Client: The target is a helix-turn-helix domain-containing protein from Bacillota. Its sequence, numbered from the first residue shown, is: MSVAKEIKTYLTANDIKQKWLANKIGIDCDKLSQSLNDKRKLDTEEFAKITIALNVPADTFIKKRDSD
The starting binder, a nanobody also numbered straight along its chain, is: EVQLQASGGGLVQAGGSLRLSCAASGRTYGIVYMAWFRQAPGKEREFVTAINMITGSTSYTDSVKGRFTISRDNAKNTVYLEMNSLKPEDTAVYYCATMEPYVRRRPPDPSRYDYWGQGTQVTVSS

Here is the predicted structure of the unmutated complex.
């Protein structure tokens, strides 16, 4: 689905609280929650900070199409 | 393709201390949980402790709480186990382990760990 939904799924699967992530990347917890629920645009700088904080490559959250 | 190398085991008298280390190499991005398990002769492998390498969150089996401390060095992809007040019943081979991300299982479950080190022997004499 969206990049925001992929990030949210990753956090839940790996026991990472959104509040922890917000604090780690320096944004308001309510704003991060809005971004991860597609209520606020997740800009490129915020996305980059998230991938660094989670220690994963940026393409971890970008959906790949294997066929078609 | 994560390789794990555990070290630091040895022979120590009861009440003594040891520090184990486990270094990860190969594909080290995406590592979230790292854990220590142990296995005494004739017994099943049992959970000792785990750390979430991202958040720093830790968990311990009851028999080691207050005596063992897990810690991390993310720059080296390494975890440490400080073992204090060692008892003869702590004698075992200690294994470090990690799992792929997206595992929806509790860290004590050894069947969910994808990569295991060779183990390091800890012997506590009375």
């Amino acid at each position: 689905m969206s990049v925001a939904k992929e990030i949210k799924t990753y956090l839940t699967a790996n026991d990472i609280k959104q509040k922890w992530l917000a604090n780690k990347i320096g944004i308001d917890c309510d704003k991060l929650s809005q971004s991860l629920n597609d209520k606020r645009k997740l800009d490129t700088e915020e996305f980059a900070k998230i991938t660094i904080a989670l220690n994963v490559p940026a393409d971890t959250f970008i959906k790949k199409r294997d066929s078609d | 393709e994560v390789q794990l190398q555990a070290s630091g085991g040895g022979l120590v008298q009861a009440g003594g201390s040891l520090r184990l280390s486990c270094a990860a190499s190969g594909r080290t991005y995406g590592i979230v949980y790292m854990a220590w398990f142990r296995q005494a002769p004739g017994k099943e492998r049992e959970f000792v402790t785990a750390i979430n390498m991202i958040t720093g969150s830790t968990s311990y089996t009851d028999s080691v709480k207050g005596r063992f401390t897990i810690s991390r060095d993310n720059a080296k992809n390494t975890v440490y186990l400080e073992m204090n007040s060692l008892k003869p019943e702590d004698t075992a081979v200690y294994y470090c382990a990690t799992m792929e991300p997206y595992v929806r299982r509790r860290p004590p479950d050894p069947s969910r760990y994808d990569y295991w080190g060779q183990g390091t022997q800890v012997t506590v004499s009375s």

Consultant: Every structure and every binding outcome discussed here is a computer prediction, not a laboratory measurement.

Client: Start with Y33E + Y102T, one substitution in CDR1 and one in CDR3. Is binding to the target diminished in this candidate?

Consultant: Yes, it is predicted to be greatly diminished, so the parent stands. In the parent, binder Tyr33 hydrogen-bonds to the target's Asp15 and lies against it, while binder Tyr102 covers the target's Tyr10 and bonds to Asn14 through its backbone. Glu33 would bring a negative charge to an acidic residue, which probably hurts. Thr102 is also much smaller than tyrosine. The model finds no reliable placement for this candidate, so its new contacts are unknown.

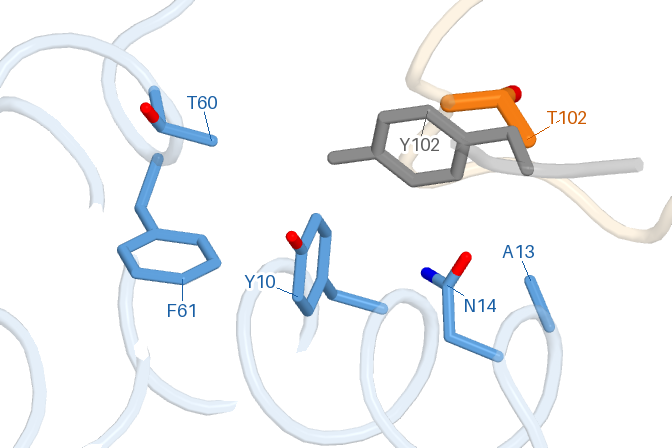
Y102T near the target's Tyr10, Ala13 and Asn14, with the old side chain gray, the new one orange and the target blue. Throughout, dashed lines are the polar contacts of just the one model drawn; the text follows the consensus of the predictions, so the two can differ.

Client: Does I54L + P101M + V103Y, with one change in CDR2 and two in CDR3, weaken the interaction between the binder and the target?

Consultant: Yes, the predicted interaction is far weaker, and the parent is kept. Binder Ile54 sits in a greasy patch formed by the target's Ile16, Trp20 and Leu54. Binder Pro101 rests on the target's Tyr10, and Val103 only grazes Ala13. Leu54 is as oily as isoleucine but shaped differently, and Met101 is more flexible than proline. Either might matter, but the predicted pose is too uncertain to say which.

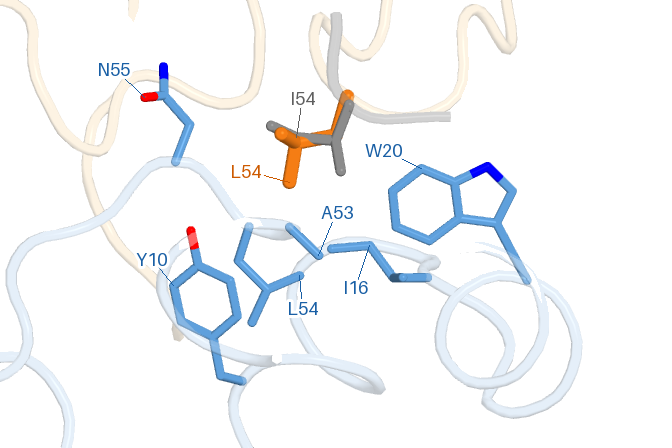
I54L beside the target's Ile16, Trp20 and Leu54.

Client: How is the thermodynamic favourability of binding affected by G30N + N52D, in CDR1 and CDR2?

Consultant: It goes down sharply, by prediction, and neither substitution is carried forward. In the parent, binder Gly30 and the target's Asn55 share a hydrogen bond between their backbones, and the side chain of binder Asn52 bonds to the backbone of the target's Asn14. Asn30 adds bulk where there was no side chain, and Asp52 swaps a neutral amide for a negative charge. Either could disturb its bond, though no trustworthy pose shows what replaces them.

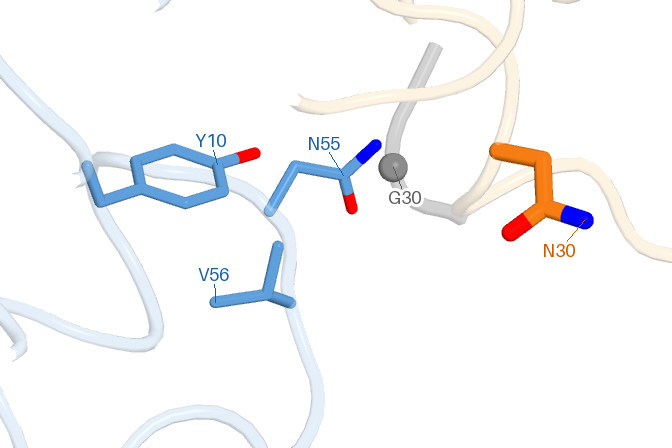
G30N, laid onto the parent's pose, near the target's Asn55 and Val56.

Client: Take T28N + I54W + T55Y, which spans CDR1 and CDR2. Is binding to the target diminished in this candidate?

Consultant: Yes, a large loss is predicted, and the parent is unchanged. Binder Thr28 has only a glancing contact with the target's Asn55. Ile54 and Thr55 matter more: both lie against the target's Ile16 and Trp20, and Ile54 also reaches Leu54. Tryptophan and tyrosine are much larger than the residues they replace, so crowding is a fair inference. The model does not settle on a binding mode that would confirm it.

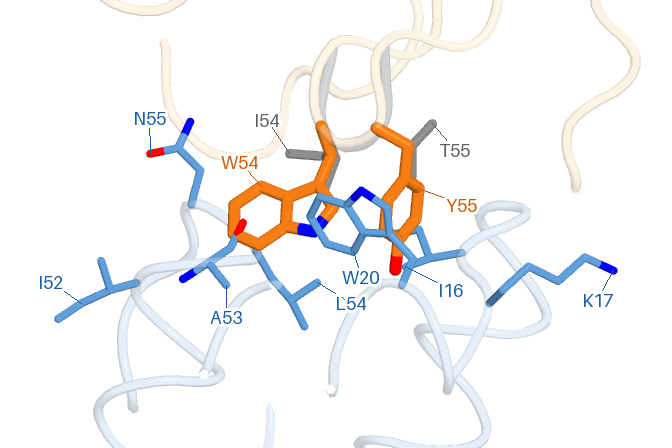
I54W + T55Y, laid onto the parent's pose, near the target's Ile16, Trp20 and Leu54.

Client: Does I54F + T55N + R104L weaken the interaction between the binder and the target? The first two are in CDR2, the last in CDR3.

Consultant: Yes, it is predicted to be much weaker, so the parent remains. Phe54 keeps the oily character wanted beside the target's Ile16, Trp20 and Leu54, but it is bulkier than isoleucine. Asn55 is more polar than threonine next to Ile16 and Trp20, which may suit that patch less well. Binder Arg104 merely skims the target's Ala13. With no dependable pose, the blame cannot be divided.

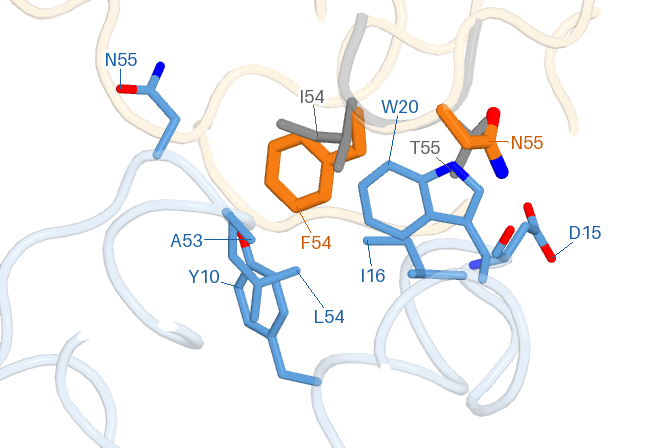
I54F + T55N, laid onto the parent's pose, near the target's Ile16, Trp20 and Leu54.

Client: How is the favourability of binding affected by Y29F + I54V, in CDR1 and CDR2?

Consultant: It is predicted to go down, plainly but less drastically than in the candidates so far, and the parent holds. Binder Tyr29 lies on the target's Pro57; Phe29 spreads over Asn55, Val56 and Pro57. Val54 touches the same Ile16, Trp20 and Leu54 as isoleucine did. The contacts therefore do not explain the loss. Valine is one carbon smaller, so it may fill the patch less fully.

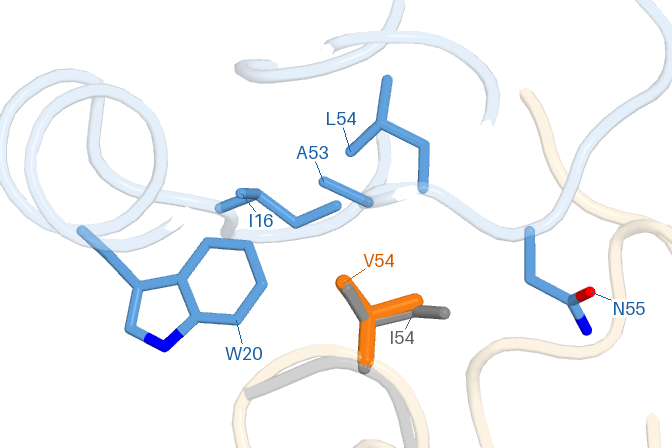
I54V against the target's Ile16, Trp20 and Leu54.

Client: N52Q + I54Y changes two CDR2 residues. Is binding to the target diminished in this candidate?

Consultant: Yes, greatly, according to the prediction, and the parent is retained. Gln52 keeps the amide of asparagine but on a longer side chain, which may not fit the bond to the backbone of the target's Asn14. Tyr54 puts a large ring with a polar hydroxyl where isoleucine met Ile16, Trp20 and Leu54. The modelled pose is not reliable enough to separate the two effects.

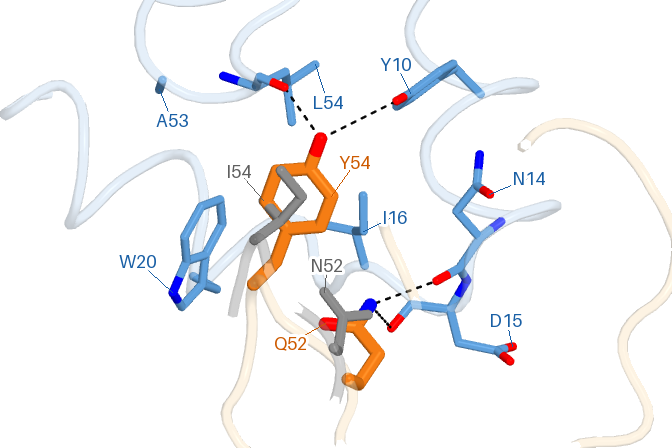
N52Q + I54Y near the target's Asn14, Ile16, Trp20 and Leu54.

Client: Does Y29R + R104E, in CDR1 and CDR3, weaken the interaction between the binder and the target?

Consultant: Yes, the model predicts a far weaker interaction, and the parent stays in place. Yet Arg29 appears to gain something: its side chain hydrogen-bonds to the backbone of the target's Val56 and lies along Val56 and Pro57, where tyrosine met only Pro57. Glu104 loses arginine's slight touch on Ala13 and reverses the charge there. The added bond evidently does not rescue the pair, and the contacts do not show why the fall is so large.

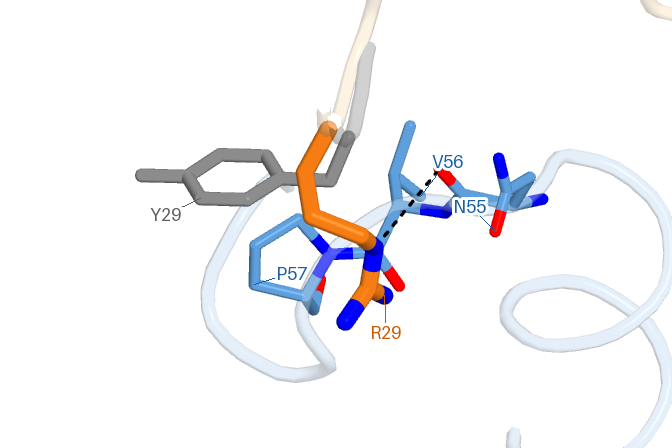
Y29R near the target's Asn55, Val56 and Pro57.

Client: How is the favourability of binding affected by T28F + I54T + Y102W, with one substitution in each CDR?

Consultant: It drops steeply in the prediction, so none of the three is adopted. Trp102 still covers the target's Tyr10 and adds Thr60, while the backbone bond to Asn14 passes from binder residue 102 to Pro101. Phe28 loses threonine's faint contact with Asn55. Thr54 still meets Ile16, Trp20 and Leu54, but it is more polar than isoleucine, a plausible drawback in an oily patch. The trio does not isolate any one cause.

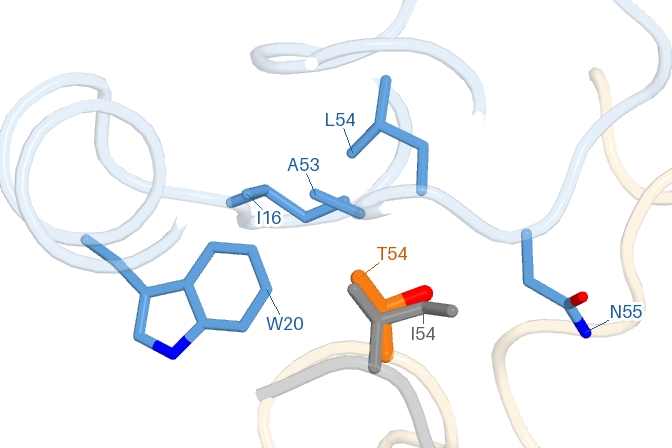
I54T beside the target's Ile16, Trp20 and Leu54.

Client: Is binding to the target diminished in the Y33K + Y102I candidate, which alters CDR1 and CDR3?

Consultant: Yes, markedly so in the prediction, and the parent is still the one to beat. Lys33 forms a salt bridge with the target's Asp15, replacing tyrosine's hydrogen bond and packing. Ile102 shifts to Ala13, giving up both Tyr10 and the backbone bond to Asn14. Opposite charge at position 33 is thus not enough to save this pair, perhaps because isoleucine has no aromatic ring to offer Tyr10.

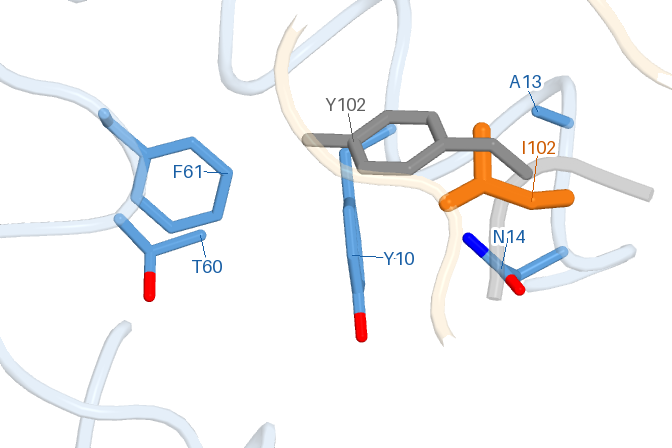
Y102I near the target's Tyr10, Ala13 and Asn14.

Client: Does Y102W + V103G, both in CDR3, weaken the interaction between the binder and the target?

Consultant: No, the interaction is predicted to tighten, and this candidate becomes the parent, carrying Trp102 and Gly103. Trp102 lies on the target's Tyr10 and also reaches Thr60, and the backbone of binder Pro101 takes over the hydrogen bond to Asn14. Gly103 grazes Ala13 just as valine did. Tryptophan's larger aromatic surface is the likelier source of the gain, though the two substitutions were not separated.

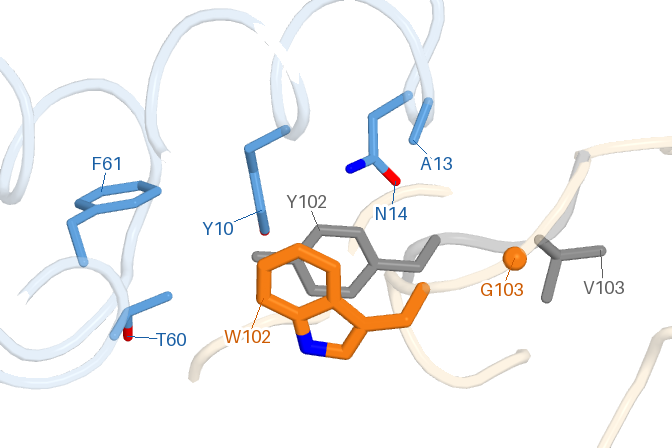
Y102W + V103G near the target's Tyr10, Ala13 and Thr60.

Client: On that parent, how is the favourability of binding affected by T28L + G103F + R105S, one in CDR1 and two in CDR3?

Consultant: It is predicted to go up, and all three substitutions join the parent. Leu28 and Phe103 make only the same marginal contacts as before, with the target's Asn55 and Ala13 respectively. The visible change is at 105. Arginine skimmed Ala13 and Asp15, whereas Ser105 makes two hydrogen bonds to the backbone of Ala13, one from its own backbone and one from its side chain. A small polar residue seems to suit this spot, but the credit is shared.

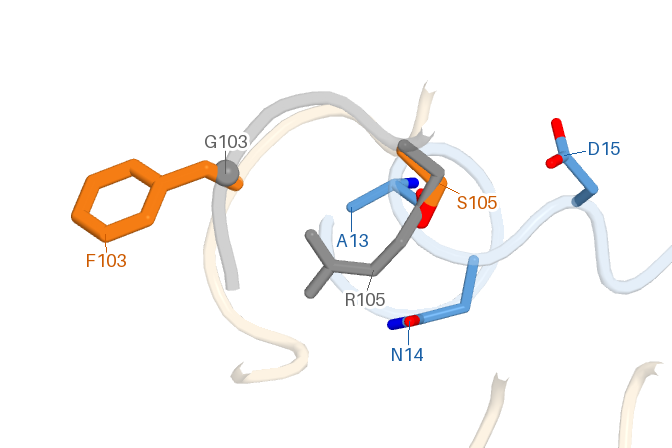
G103F + R105S near the target's Ala13, Asn14 and Asp15.

Client: Is binding to the target diminished in the V32T + I54F candidate, changed in CDR1 and CDR2?

Consultant: Yes, heavily, by prediction, and the parent keeps its place. Binder Val32 rests against the target's Asn14; threonine is similar in size but more polar. Phe54 again puts a bulky ring in place of the isoleucine that meets Ile16, Trp20 and Leu54. The model cannot place this candidate with confidence, so neither substitution can be singled out.

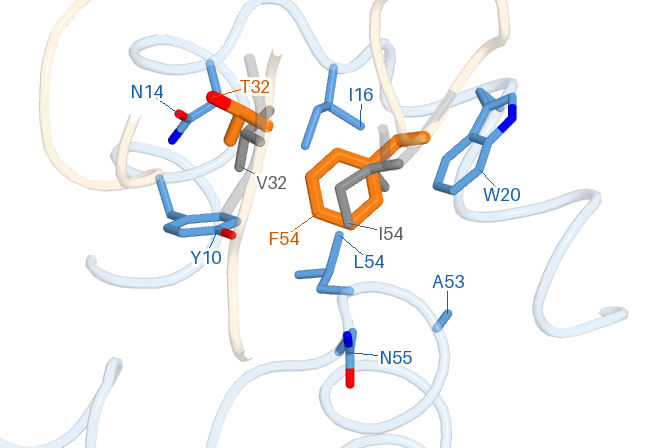
V32T + I54F near the target's Asn14, Ile16, Trp20 and Leu54.

Client: Does Y33L + R104G, in CDR1 and CDR3, weaken the interaction between the binder and the target?

Consultant: Yes, a much weaker interaction is predicted, and the parent survives. Leu33 has no polar group to hydrogen-bond with the target's Asp15, and it loses steady contact altogether. Gly104 touches Ala13 as lightly as arginine did. Nearby, Ser105 also loses its side-chain bond to the backbone of Ala13. The missing partner for Asp15 probably contributes, though the pair was tested together.

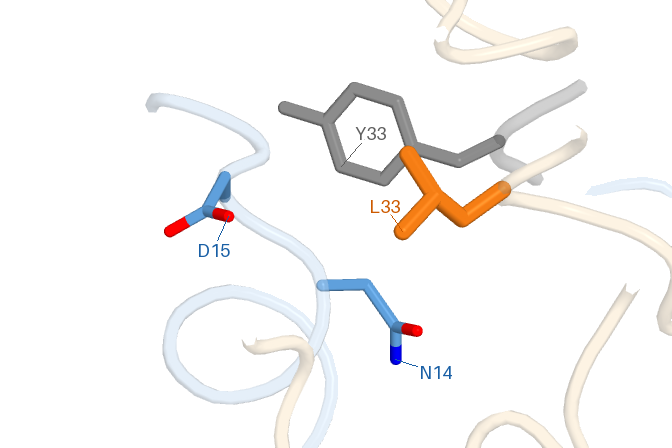
Y33L near the target's Asn14 and Asp15.

Client: How is the favourability of binding affected by W102V + R104L, both in CDR3?

Consultant: It is predicted to fall a long way, so Trp102 and Arg104 both stay. Val102 leaves the target's Tyr10 and Thr60 and only grazes Ala13 and Asn14, and the bond from the backbone of Pro101 to Asn14 disappears. Leu104 keeps arginine's faint touch on Ala13. The loss of a large aromatic surface at 102 is the likelier reason.

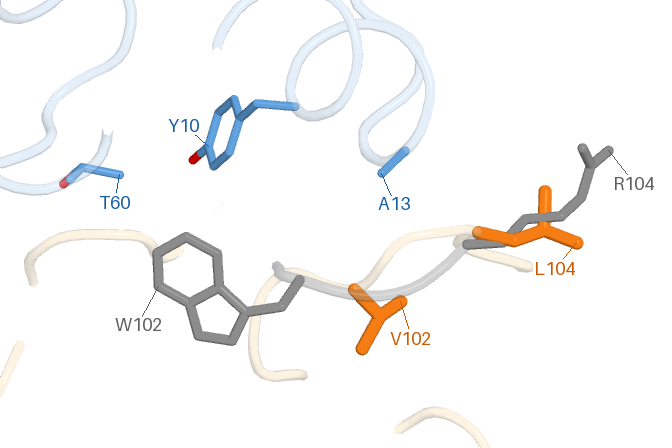
W102V + R104L near the target's Tyr10, Ala13 and Thr60.

Client: I54F + T55N + P107V combines two CDR2 substitutions with one in CDR3. Is binding to the target diminished in this candidate?

Consultant: Yes, the predicted loss is large, and the parent is untouched. Binder Pro107 has no steady contact with the target, so any effect there would have to be indirect. Phe54 and Asn55 alter the two residues that lie on Ile16 and Trp20, one becoming bulkier and the other more polar. That may spoil the fit, but the pose is too doubtful to show how.

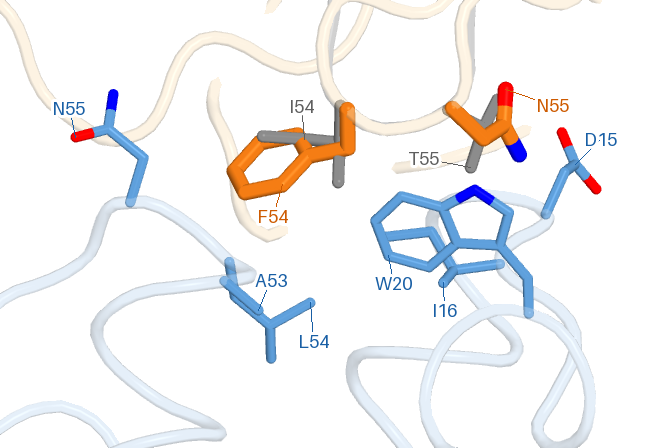
I54F + T55N, laid onto the parent's pose, near the target's Ile16, Trp20 and Leu54.

Client: Does T55S + F103V + S105R, in CDR2 and CDR3, weaken the interaction between the binder and the target?

Consultant: Yes, far weaker binding is predicted, and the parent is kept. Val103 and Arg105 restore the starting residues, while Ser55 is new. Arginine cannot simply stand in for the small serine that bonds twice to the backbone of the target's Ala13. Ser55 also lacks the methyl group threonine can offer Ile16 and Trp20. Either may contribute, but no firm pose emerges.

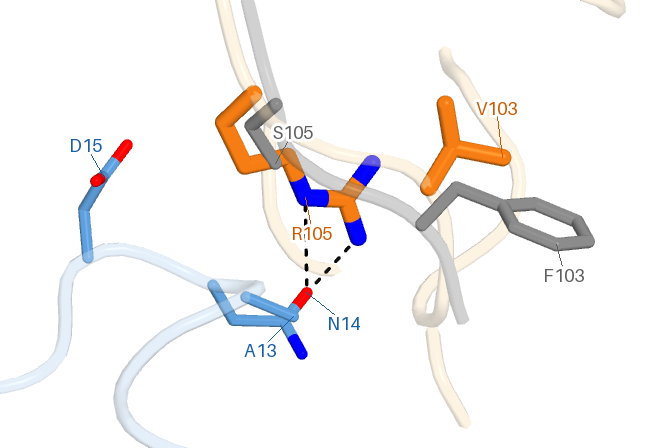
F103V + S105R near the target's Ala13, Asn14 and Asp15.

Client: How is the favourability of binding affected by V32N + W102V + F103W, one in CDR1 and two in CDR3?

Consultant: It goes down severely, by prediction, and the parent remains. Asn32 replaces an oily side chain against the target's Asn14 with a polar one. Val102 gives up the broad ring that covers Tyr10 and reaches Thr60, a probable cost. Trp103 enlarges a residue that barely meets Ala13. The model offers no dependable view of the new arrangement.

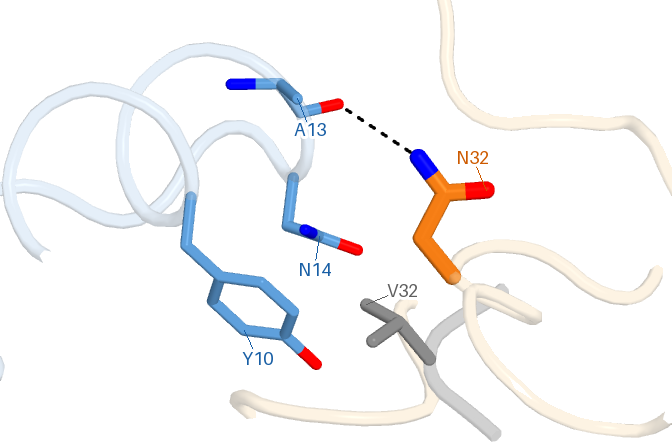
V32N near the target's Tyr10, Ala13 and Asn14.

Client: Which design stands at the end, and how does it compare with the start?

Consultant: The best is the parent carrying T28L + Y102W + V103F + R105S relative to the start. It is predicted to bind far better than the starting design, and its modelled interface is confident. Its sequence is: EVQLQASGGGLVQAGGSLRLSCAASGRLYGIVYMAWFRQAPGKEREFVTAINMITGSTSYTDSVKGRFTISRDNAKNTVYLEMNSLKPEDTAVYYCATMEPWFRSRPPDPSRYDYWGQGTQVTVSS

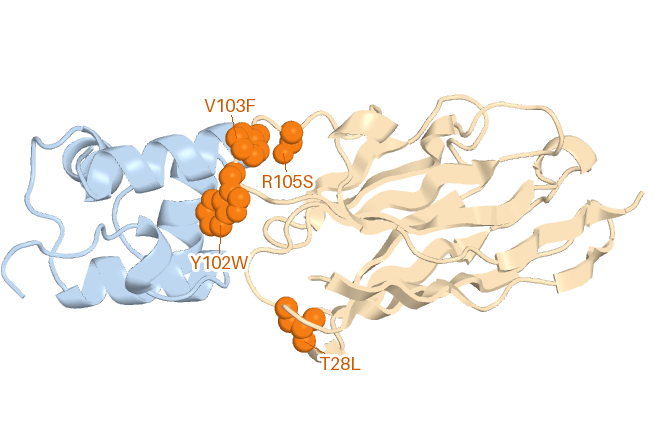
The whole final complex, with the target pale blue, the binder pale orange and the side chains that differ from the start shown as orange spheres.

Client: What does this target want from a binder?

Consultant: The predictions favor a large aromatic residue at binder position 102, to cover the target's Tyr10. Tryptophan, which also reaches Thr60, appears in the improved designs, while threonine, isoleucine and valine appear only in losing ones. Tryptophan did not rescue the candidate with T28F + I54T, so it depends on the rest of the interface.

At 105, they favor a small polar serine that can bond to the backbone of Ala13, rather than arginine. At 33, tyrosine suits Asp15 best so far: glutamate, lysine and leucine all accompany large losses, even though lysine forms a salt bridge.

In CDR2, keep Ile54 and Thr55 against Ile16 and Trp20. Larger, smaller and more polar replacements at 54 all came with losses, the mildest with valine. Asn52 should stay for its bond to the backbone of Asn14. In CDR1, Gly30 serves the backbone bond to Asn55, Val32 offers Asn14 an oily surface, and Tyr29 rests on Pro57.

These lessons carry doubt, because every candidate combined substitutions. Positions 28, 103 and 104 touch the target only lightly, and their own effects remain unresolved. The predictions favor avoiding acidic residues facing Asp15, small side chains at 102, and disturbance of the Ile54 patch, even when a new contact elsewhere looks attractive.